The target is a pyridoxamine 5'-phosphate oxidase N-terminal domain-containing protein from Micrococcales, possibly just one domain of it.

Target sequence: MTVPDTLWREIGASPFISLGTYRRNGALVAVPVWVARDGDELVVTSERATGKVKRLRNDGRVTLRPCSRMGAVEPDAITVEATGRIAGPATADARADTALRRKYGFQYRAILGVEALVRRLQRKPGDRVIIRISRTP

The starting design, a 77-residue minibinder: IIEKIIEFFEILIEYINDYDEFIEEAERRRRRRRRSGRGESEEEDEEFFDIKEKLQIKTMALISPFAEIIELIAKLA

The two are predicted to dock like this:
């Protein structure tokens, strides 16, 4: 069953989305993420070394619910099921970068800048990937 | 304005609690390595990454209001 276009646009327009990913035992773990539209897909930037990325490598099913900045979801919030994949390094995905920067503006640049500074002080290379989310056929 | 200051400190308190959890989990991982001599399992890595991510989310929540103010000032210039 395909998610209607209007609902998909609403999800992509929300300031924050609770992105749910599944553990191997079937338990759902949800975290708030920034999301932007790129055509028929949604793009999410994530550090590679996060639980959601590890979970997506094993199970591409995801849930999407509008949420607060801190991940609070209303009891009656809609839940959209979709399919997520690791699309590759963030540095190689200019369309995802453009979409996120257009939606979040300086907030996006500031957060990435602070992260880059912290990683430089820790002598760790940057390691972000783009998660692309599409409606499940 | 007072509401936003209250919200900032509420988030800061939560950040401190998440930081304590992160430190405790890091210590548990070190003790497990010493006892077993083995590296972490995939499930142990996943849990640690989730705890760290909670901390990062609060970091971003503390920074974002300032970034919004800076952007507004830049638009007026």
């Amino acid at each position: 069953m395909t998610v209607p276009d209007t609902l998909w646009r609403e999800i992509g327009a929300s300031p924050f989305i609770s992105l749910g990913t599944y553990r191997r035992n079937g338990a759902l773990v949800a975290v708030p993420v920034w999301v932007a539209r790129d055509g028929d897909e949604l793009v999410v930037t994530s550090e590679r070394a996060t639980g959601k990325v590890k979970r997506l490598r094993n199970d591409g099913r995801v849930t999407l619910r509008p949420c607060s900045r801190m991940g609070a979801v209303e009891p009656d919030a809609i839940t959209v099921e979709a399919t997520g994949r690791i699309a590759g390094p963030a540095t190689a995905d200019a369309r995802a970068d453009t979409a996120l920067r257009r939606k979040y503006g300086f907030q996006y640049r500031a957060i990435l800048g602070v992260e880059a500074l912290v990683r430089r002080l820790q002598r760790k290379p940057g390691d972000r990937v783009i998660i692309r989310i599409s409606r499940t056929p | 304005i007072i509401e936003k200051i209250i919200e900032f400190f509420e988030i800061l308190i939560e950040y401190i609690n998440d930081y304590d959890e992160f430190i405790e989990e890091a210590e548990r991982r070190r003790r497990r390595r010493r006892r077993s001599g083995r590296g972490e399992s995939e499930e142990e890595d996943e849990e640690f990454f989730d705890i760290k991510e909670k901390l990062q989310i609060k970091t971003m929540a503390l920074i974002s209001p300032f970034a919004e103010i800076i952007e507004l000032i830049a638009k007026l210039a």

The target's site includes a basic region (R23, R24, K52, K54, R55 and R128) around S46, E47 and the A49–T50 loop. It also has a largely nonpolar surface (F16, V31, P32, W34, F106 and I111) and a loop bearing R69 and M70. All structures and outcomes here come from computation, not experiment. Edits always name binder residues.

Q: Binder I57, in the second helix, has no known partner, since the starting design cannot be placed reliably on the target. Is the I57F variant predicted to bind less well than the start?

A: Yes, less well. Its placement is also uncertain, so no contact explains the cost of the aromatic ring.

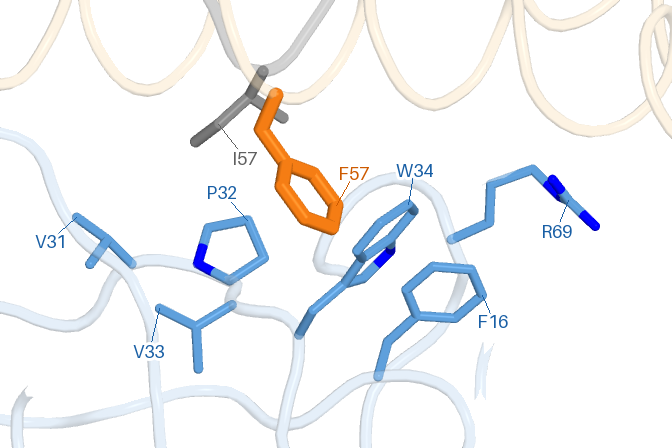
I57F is shown with the old side chain gray, the new one orange, and target residues including V31, P32 and W34 blue. Dashes in these pictures mark polar contacts in a single prediction; the discussion ignores those that don't recur across predictions.

Q: E46D/Q56D/E68K/E71I redistributes charge along the same helix. What is it predicted to do to the interaction?

A: It loosens the interaction. No clear binding mode emerges, and no single edit can be blamed.

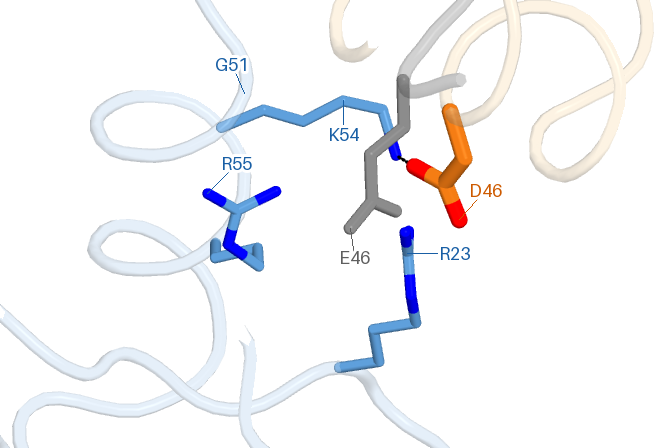
E46D is shown with target R23, G51, K54 and R55.

Q: Would E53D, which shortens an acidic side chain in that helix by one carbon, make the binder better?

A: Probably not; it looks worse. There are no dependable contacts to say why.

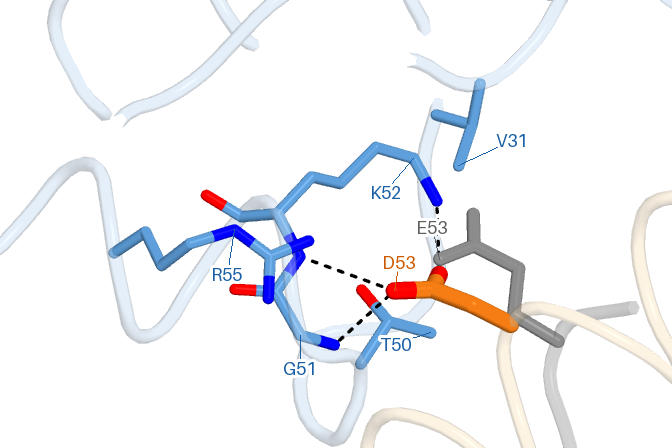
E53D is shown with target V31, T50, G51, K52 and R55.

Q: I70V trims a nonpolar side chain late in the helix. In which direction does predicted affinity shift?

A: Neither direction; affinity is likely unchanged, and the binder's position stays unresolved.

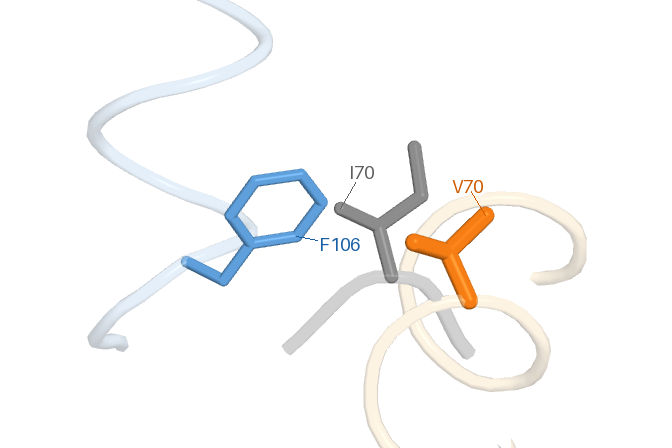
I70V is shown with target F106.

Q: E46H trades an acid for an imidazole ring. Relative to the start, would it be expected to raise or lower binding?

A: Lower it, most likely. The modelled complex is too uncertain to supply a reason.

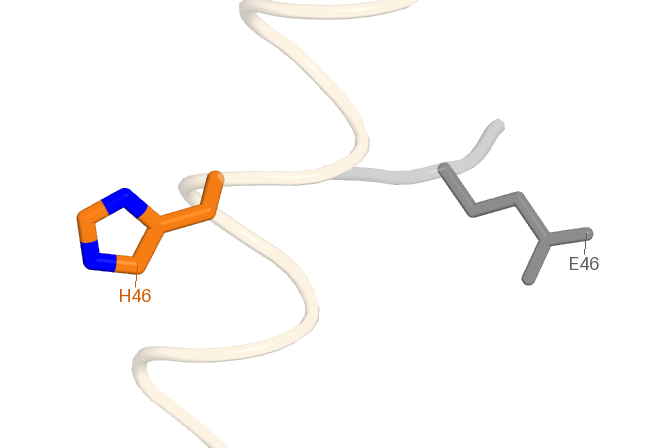
E46H is shown with the old binder overlaid on the new pose and no target residue near enough to draw.

Q: K58E reverses a charge midway along the second helix. Is this variant predicted to bind less well than the start?

A: Yes, less well. Extra negative charge is no automatic help, even against a site rich in basic residues.

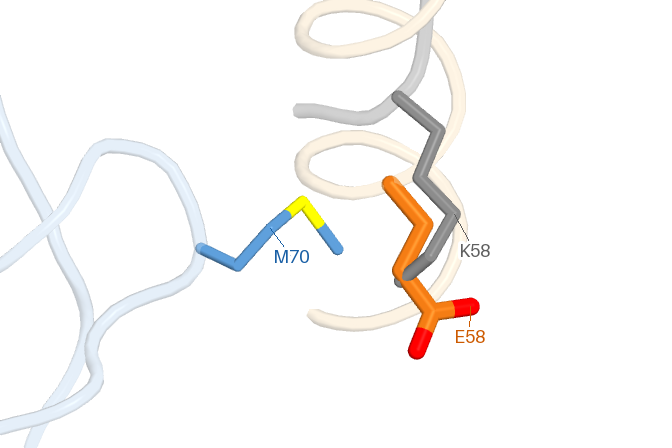
K58E is shown with target M70.

Q: D50W/A61E/I63W/S64Y adds three large aromatics to the helix and relocates an acid. What does it do to the modelled interaction?

A: It loosens it. The binder still finds no definite seat, and the edits' effects cannot be separated.

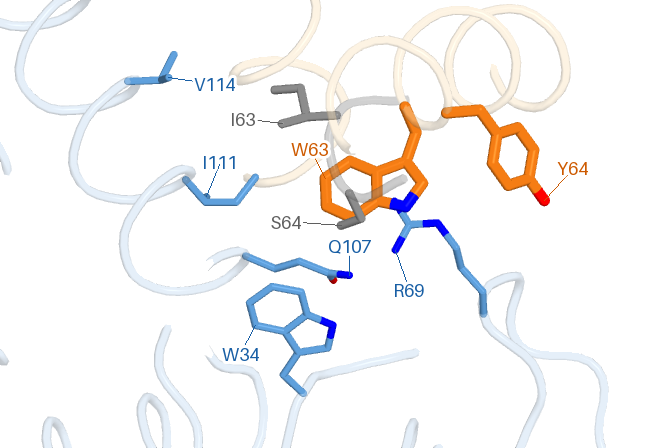
I63W and S64Y are shown with target W34, R69, Q107, I111 and V114.

Q: Would I70L, which moves the side chain's branch point, make the binder better?

A: Probably not; it looks unchanged. In this unplaced design, isoleucine, valine and leucine seem interchangeable here.

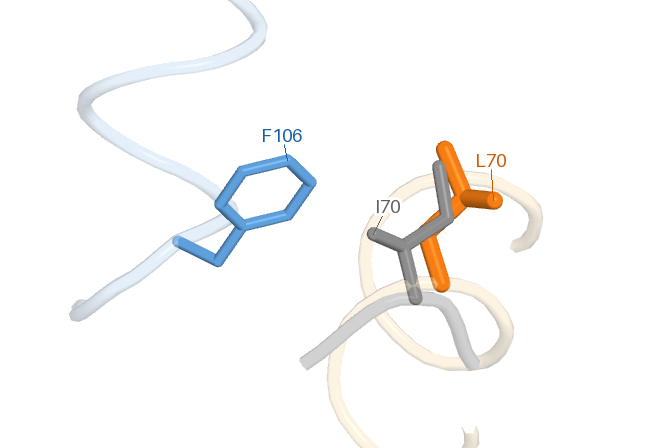
I70L is shown with target F106.

Q: E46W replaces an acid with a bulky indole. Which way does predicted affinity move?

A: Downward; affinity likely drops. Histidine also fares poorly here, but neither variant offers trustworthy contacts to interpret.

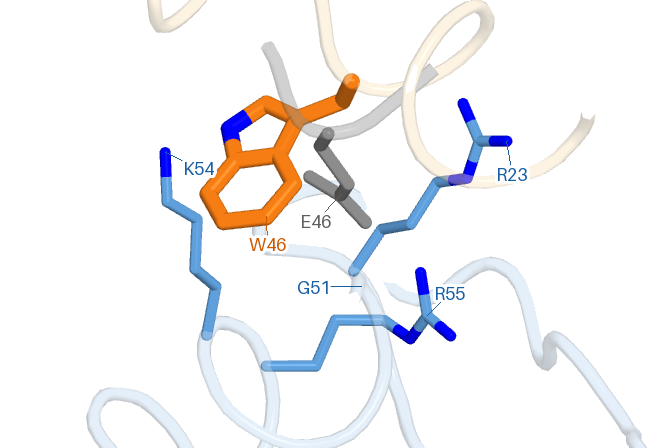
E46W is shown with target R23, G51, K54 and R55.

Q: D50Y/M60F/E68A/E71R removes three acids from the helix while adding aromatics and an arginine. Would it be expected to raise or lower binding?

A: Lower it, most likely, for reasons the uncertain placement hides. The start remains the best design so far.

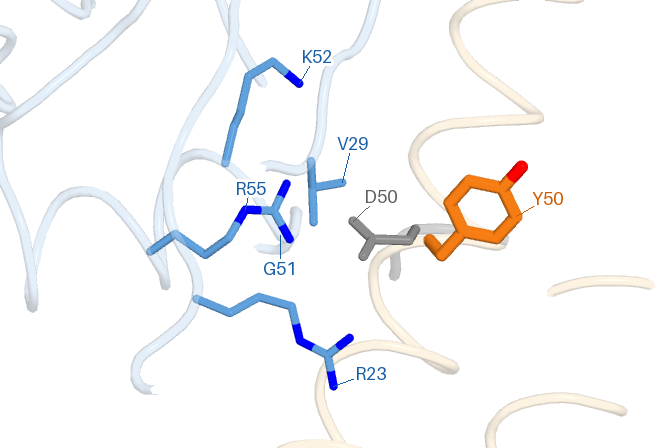
D50Y is shown with target R23, V29, G51, K52 and R55.

Q: P65I replaces a proline inside the second helix, with no established target partner. Is this variant predicted to bind less well than the best design so far?

A: No, it is predicted to bind far better, and the edit is carried forward. The binder now takes a well-defined position, with I65 against target R69. Proline lacks the backbone NH needed for helical hydrogen bonding, so removing it may let the whole helix present a regular face to the target.

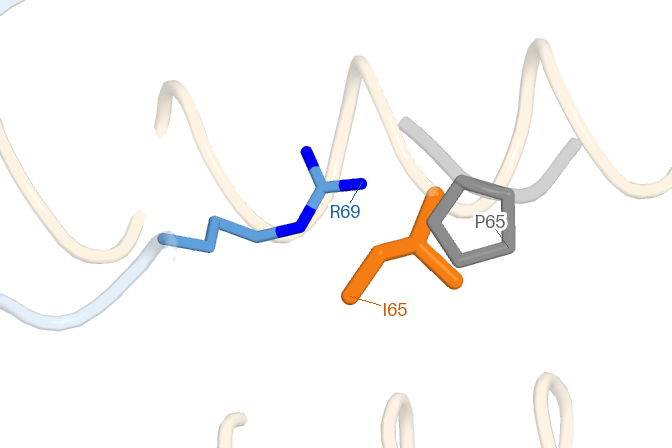
P65I is shown with target R69.

Q: In this new design, binder E53 rests against target V31 and T50 and forms a salt bridge with K52. What is E53D predicted to do to the interaction?

A: It loosens it greatly. D53 keeps target T50 and K52, gains a salt bridge to R55 and hydrogen bonds to the G51 and K52 backbone, and leaves V31. Elsewhere, binder E46 loses its salt bridge to target R55, and binder E42 its bridge to target K54. The shorter acid may make its local gains at its neighbours' expense.

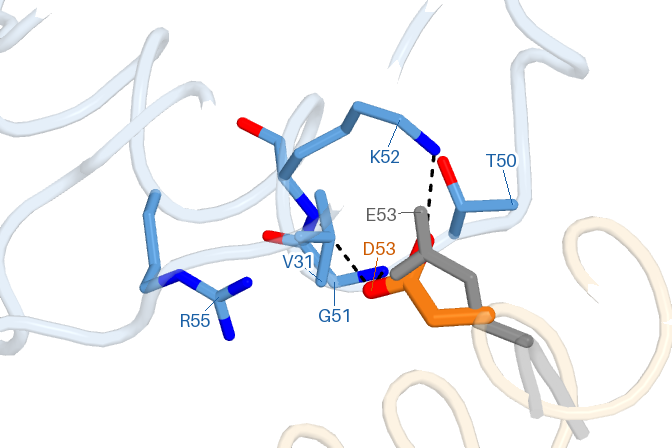
E53D is shown with target V31, T50, G51, K52 and R55.

Q: The binder's own K52 only grazes target A49. Would K52T make the binder better?

A: Probably not; it looks far worse. T52 still grazes A49, but binder E42 loses its bridge to target K54, and binder S64 leaves target W34. The local contact explains little; perhaps β-branched threonine, a poorer helix former, disturbs the helix.

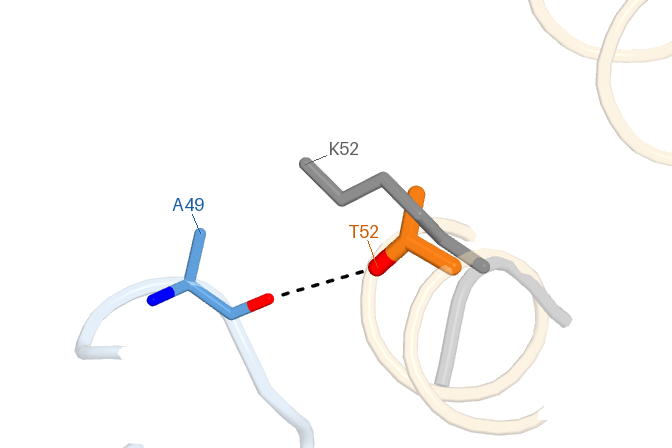
Binder K52T is shown with target A49.

Q: Binder A67 lies against F106 and Q107 on a target helix. In which direction does A67N shift predicted affinity?

A: Upward; affinity likely rises, and the edit is kept. N67 touches only Q107, but binder T59, I63 and S64 gain contacts with target I111, Q107 and F16, respectively. Binder E53, Q56 and I57 give up some packing. The benefit may come from the helix settling toward the nonpolar surface.

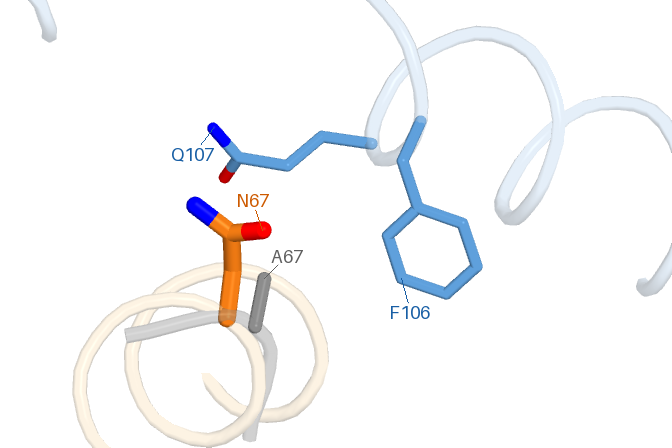
A67N is shown with target F106 and Q107, the old binder overlaid on the new pose.

Q: Binder M60 nestles among target F16, V33, W34 and I111. Relative to the best design so far, would M60L be expected to raise or lower binding?

A: Lower it, most likely. L60 retains W34 and I111 but loses F16 and V33, although binder I63 picks up W34. Methionine's longer, flexible chain probably reaches where branched leucine cannot.

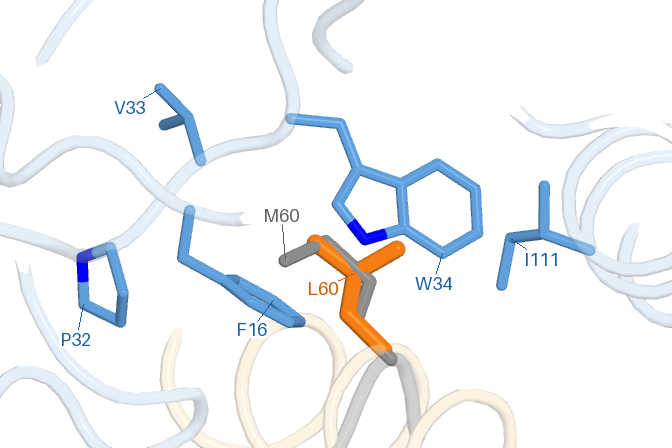
M60L is shown with target F16, P32, V33, W34 and I111.

Q: With N67 in place, binder E53 touches target T50 and pairs with K52. Is the E53D variant predicted to bind less well than the best design so far?

A: Yes, far less well. D53 bridges to target K52 and R55 and hydrogen-bonds to the G51 backbone, but leaves T50. Packing is also lost between binder E46 and target R55, and between binder S64 and target R69. Again, the surrounding residues may not accommodate the shorter acid.

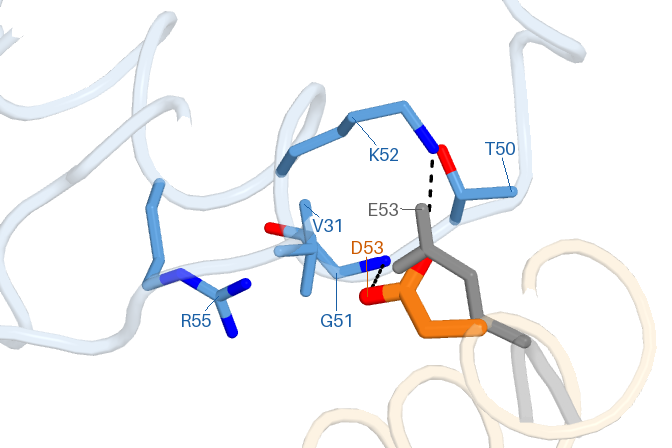
E53D is shown with target V31, T50, G51, K52 and R55.

Q: Binder E53 meets target T50 and K52, while binder Q56 just brushes target E47 and R128. Binder I57 sits on target V31 and P32, and binder I70 has no consistent partner. What is E53D/Q56E/I57A/I70R predicted to do to the interaction?

A: It tightens the interaction, and all four edits are carried forward. D53 touches target V31 and G51, hydrogen-bonds to the G51 and K52 backbone, and bridges to K52 and R55. E56 pairs with target K52 and R128 and hydrogen-bonds to S46 and the E47 backbone, despite lying near E47's like charge. A57 keeps target P32, and R70 lies against target F106.

Binder F49 also gains a backbone hydrogen bond with target G51, and binder K52 a salt bridge with target E47, while binder E46 moves from target K54 and R55 to R23. Perhaps the smaller A57 lets the helix approach closely enough for aspartate to fit, with E56 anchoring it. No single edit can take the credit, but E53D, harmful alone, clearly depends on its context.

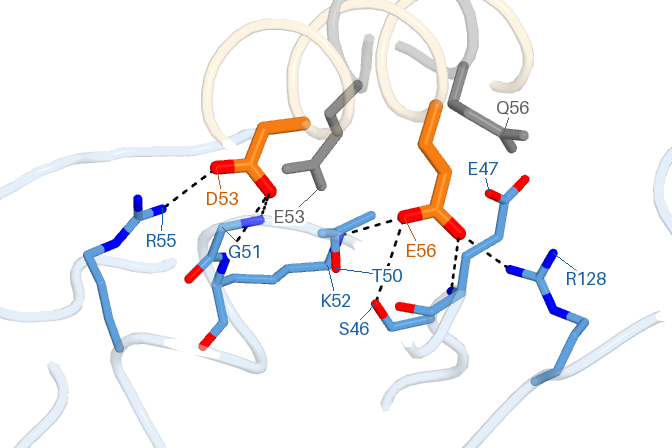
E53D and Q56E are shown with target S46, E47, G51, K52, R55 and R128, among others.

Q: Binder E42, early in the second helix, touches target R24 and K54 and forms a salt bridge with R24. Would E42Q make the binder better?

A: Probably not; it looks unchanged, and E42 stays. Q42 keeps K54 but loses R24, suggesting that this peripheral salt bridge contributes little.

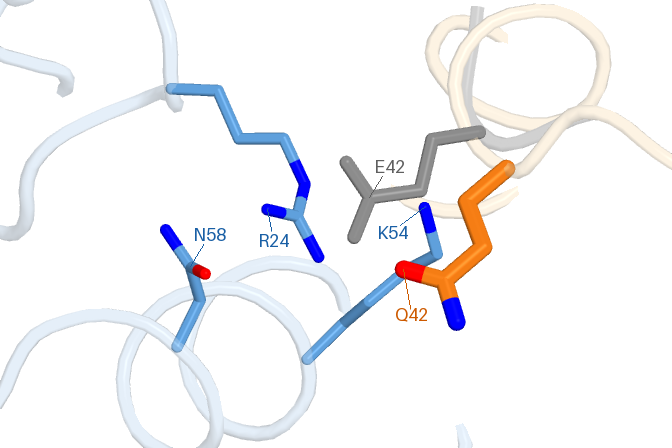
E42Q is shown with target R24, K54 and N58.

Q: E42D keeps the charge beside target R24 and K54 but shortens its reach. Which way does predicted affinity shift?

A: Neither way; affinity is likely unchanged, and the edit is not kept. D42 bridges to both R24 and K54, possibly with little gain because water competes for exposed charges.

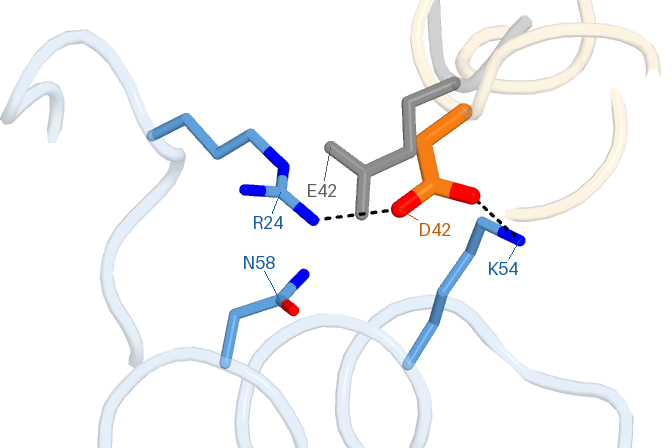
E42D is shown with target R24, K54 and N58.

The best design overall carries E53D/Q56E/I57A/P65I/A67N/I70R. It has a confidently modelled interface and is predicted to bind far better than the start.

Final sequence: IIEKIIEFFEILIEYINDYDEFIEEAERRRRRRRRSGRGESEEEDEEFFDIKDKLEAKTMALISIFNEIRELIAKLA

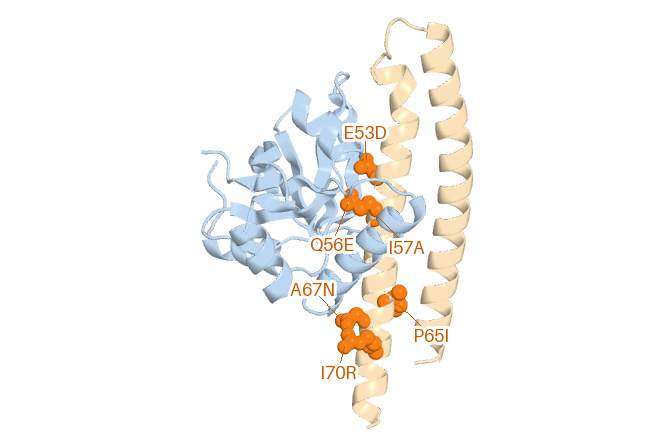
The final complex is shown with the target pale blue, the binder pale orange, and side chains that differ from the start as orange spheres.

The predictions favor an uninterrupted helix that offers acids to the target's basic region and nonpolar side chains to the surface around its W34 and I111. In the acidic stretch, binder E46 and D50 pair with target R23, while binder D53 and E56 converge on target K52. Aspartate at 53 is favored only in the combination with E56, a small A57 and R70; on its own it does worse than glutamate. Position 42 accepts either acid or glutamine.

Farther along, the predictions favor flexible methionine at binder position 60, accompanied by nonpolar I63, along with isoleucine at 65 against target R69 and asparagine at 67 against target Q107. They disfavor proline at 65, threonine in place of binder K52, and leucine at 60, and they caution against judging an edit by its own new contacts without checking the rest of the helix.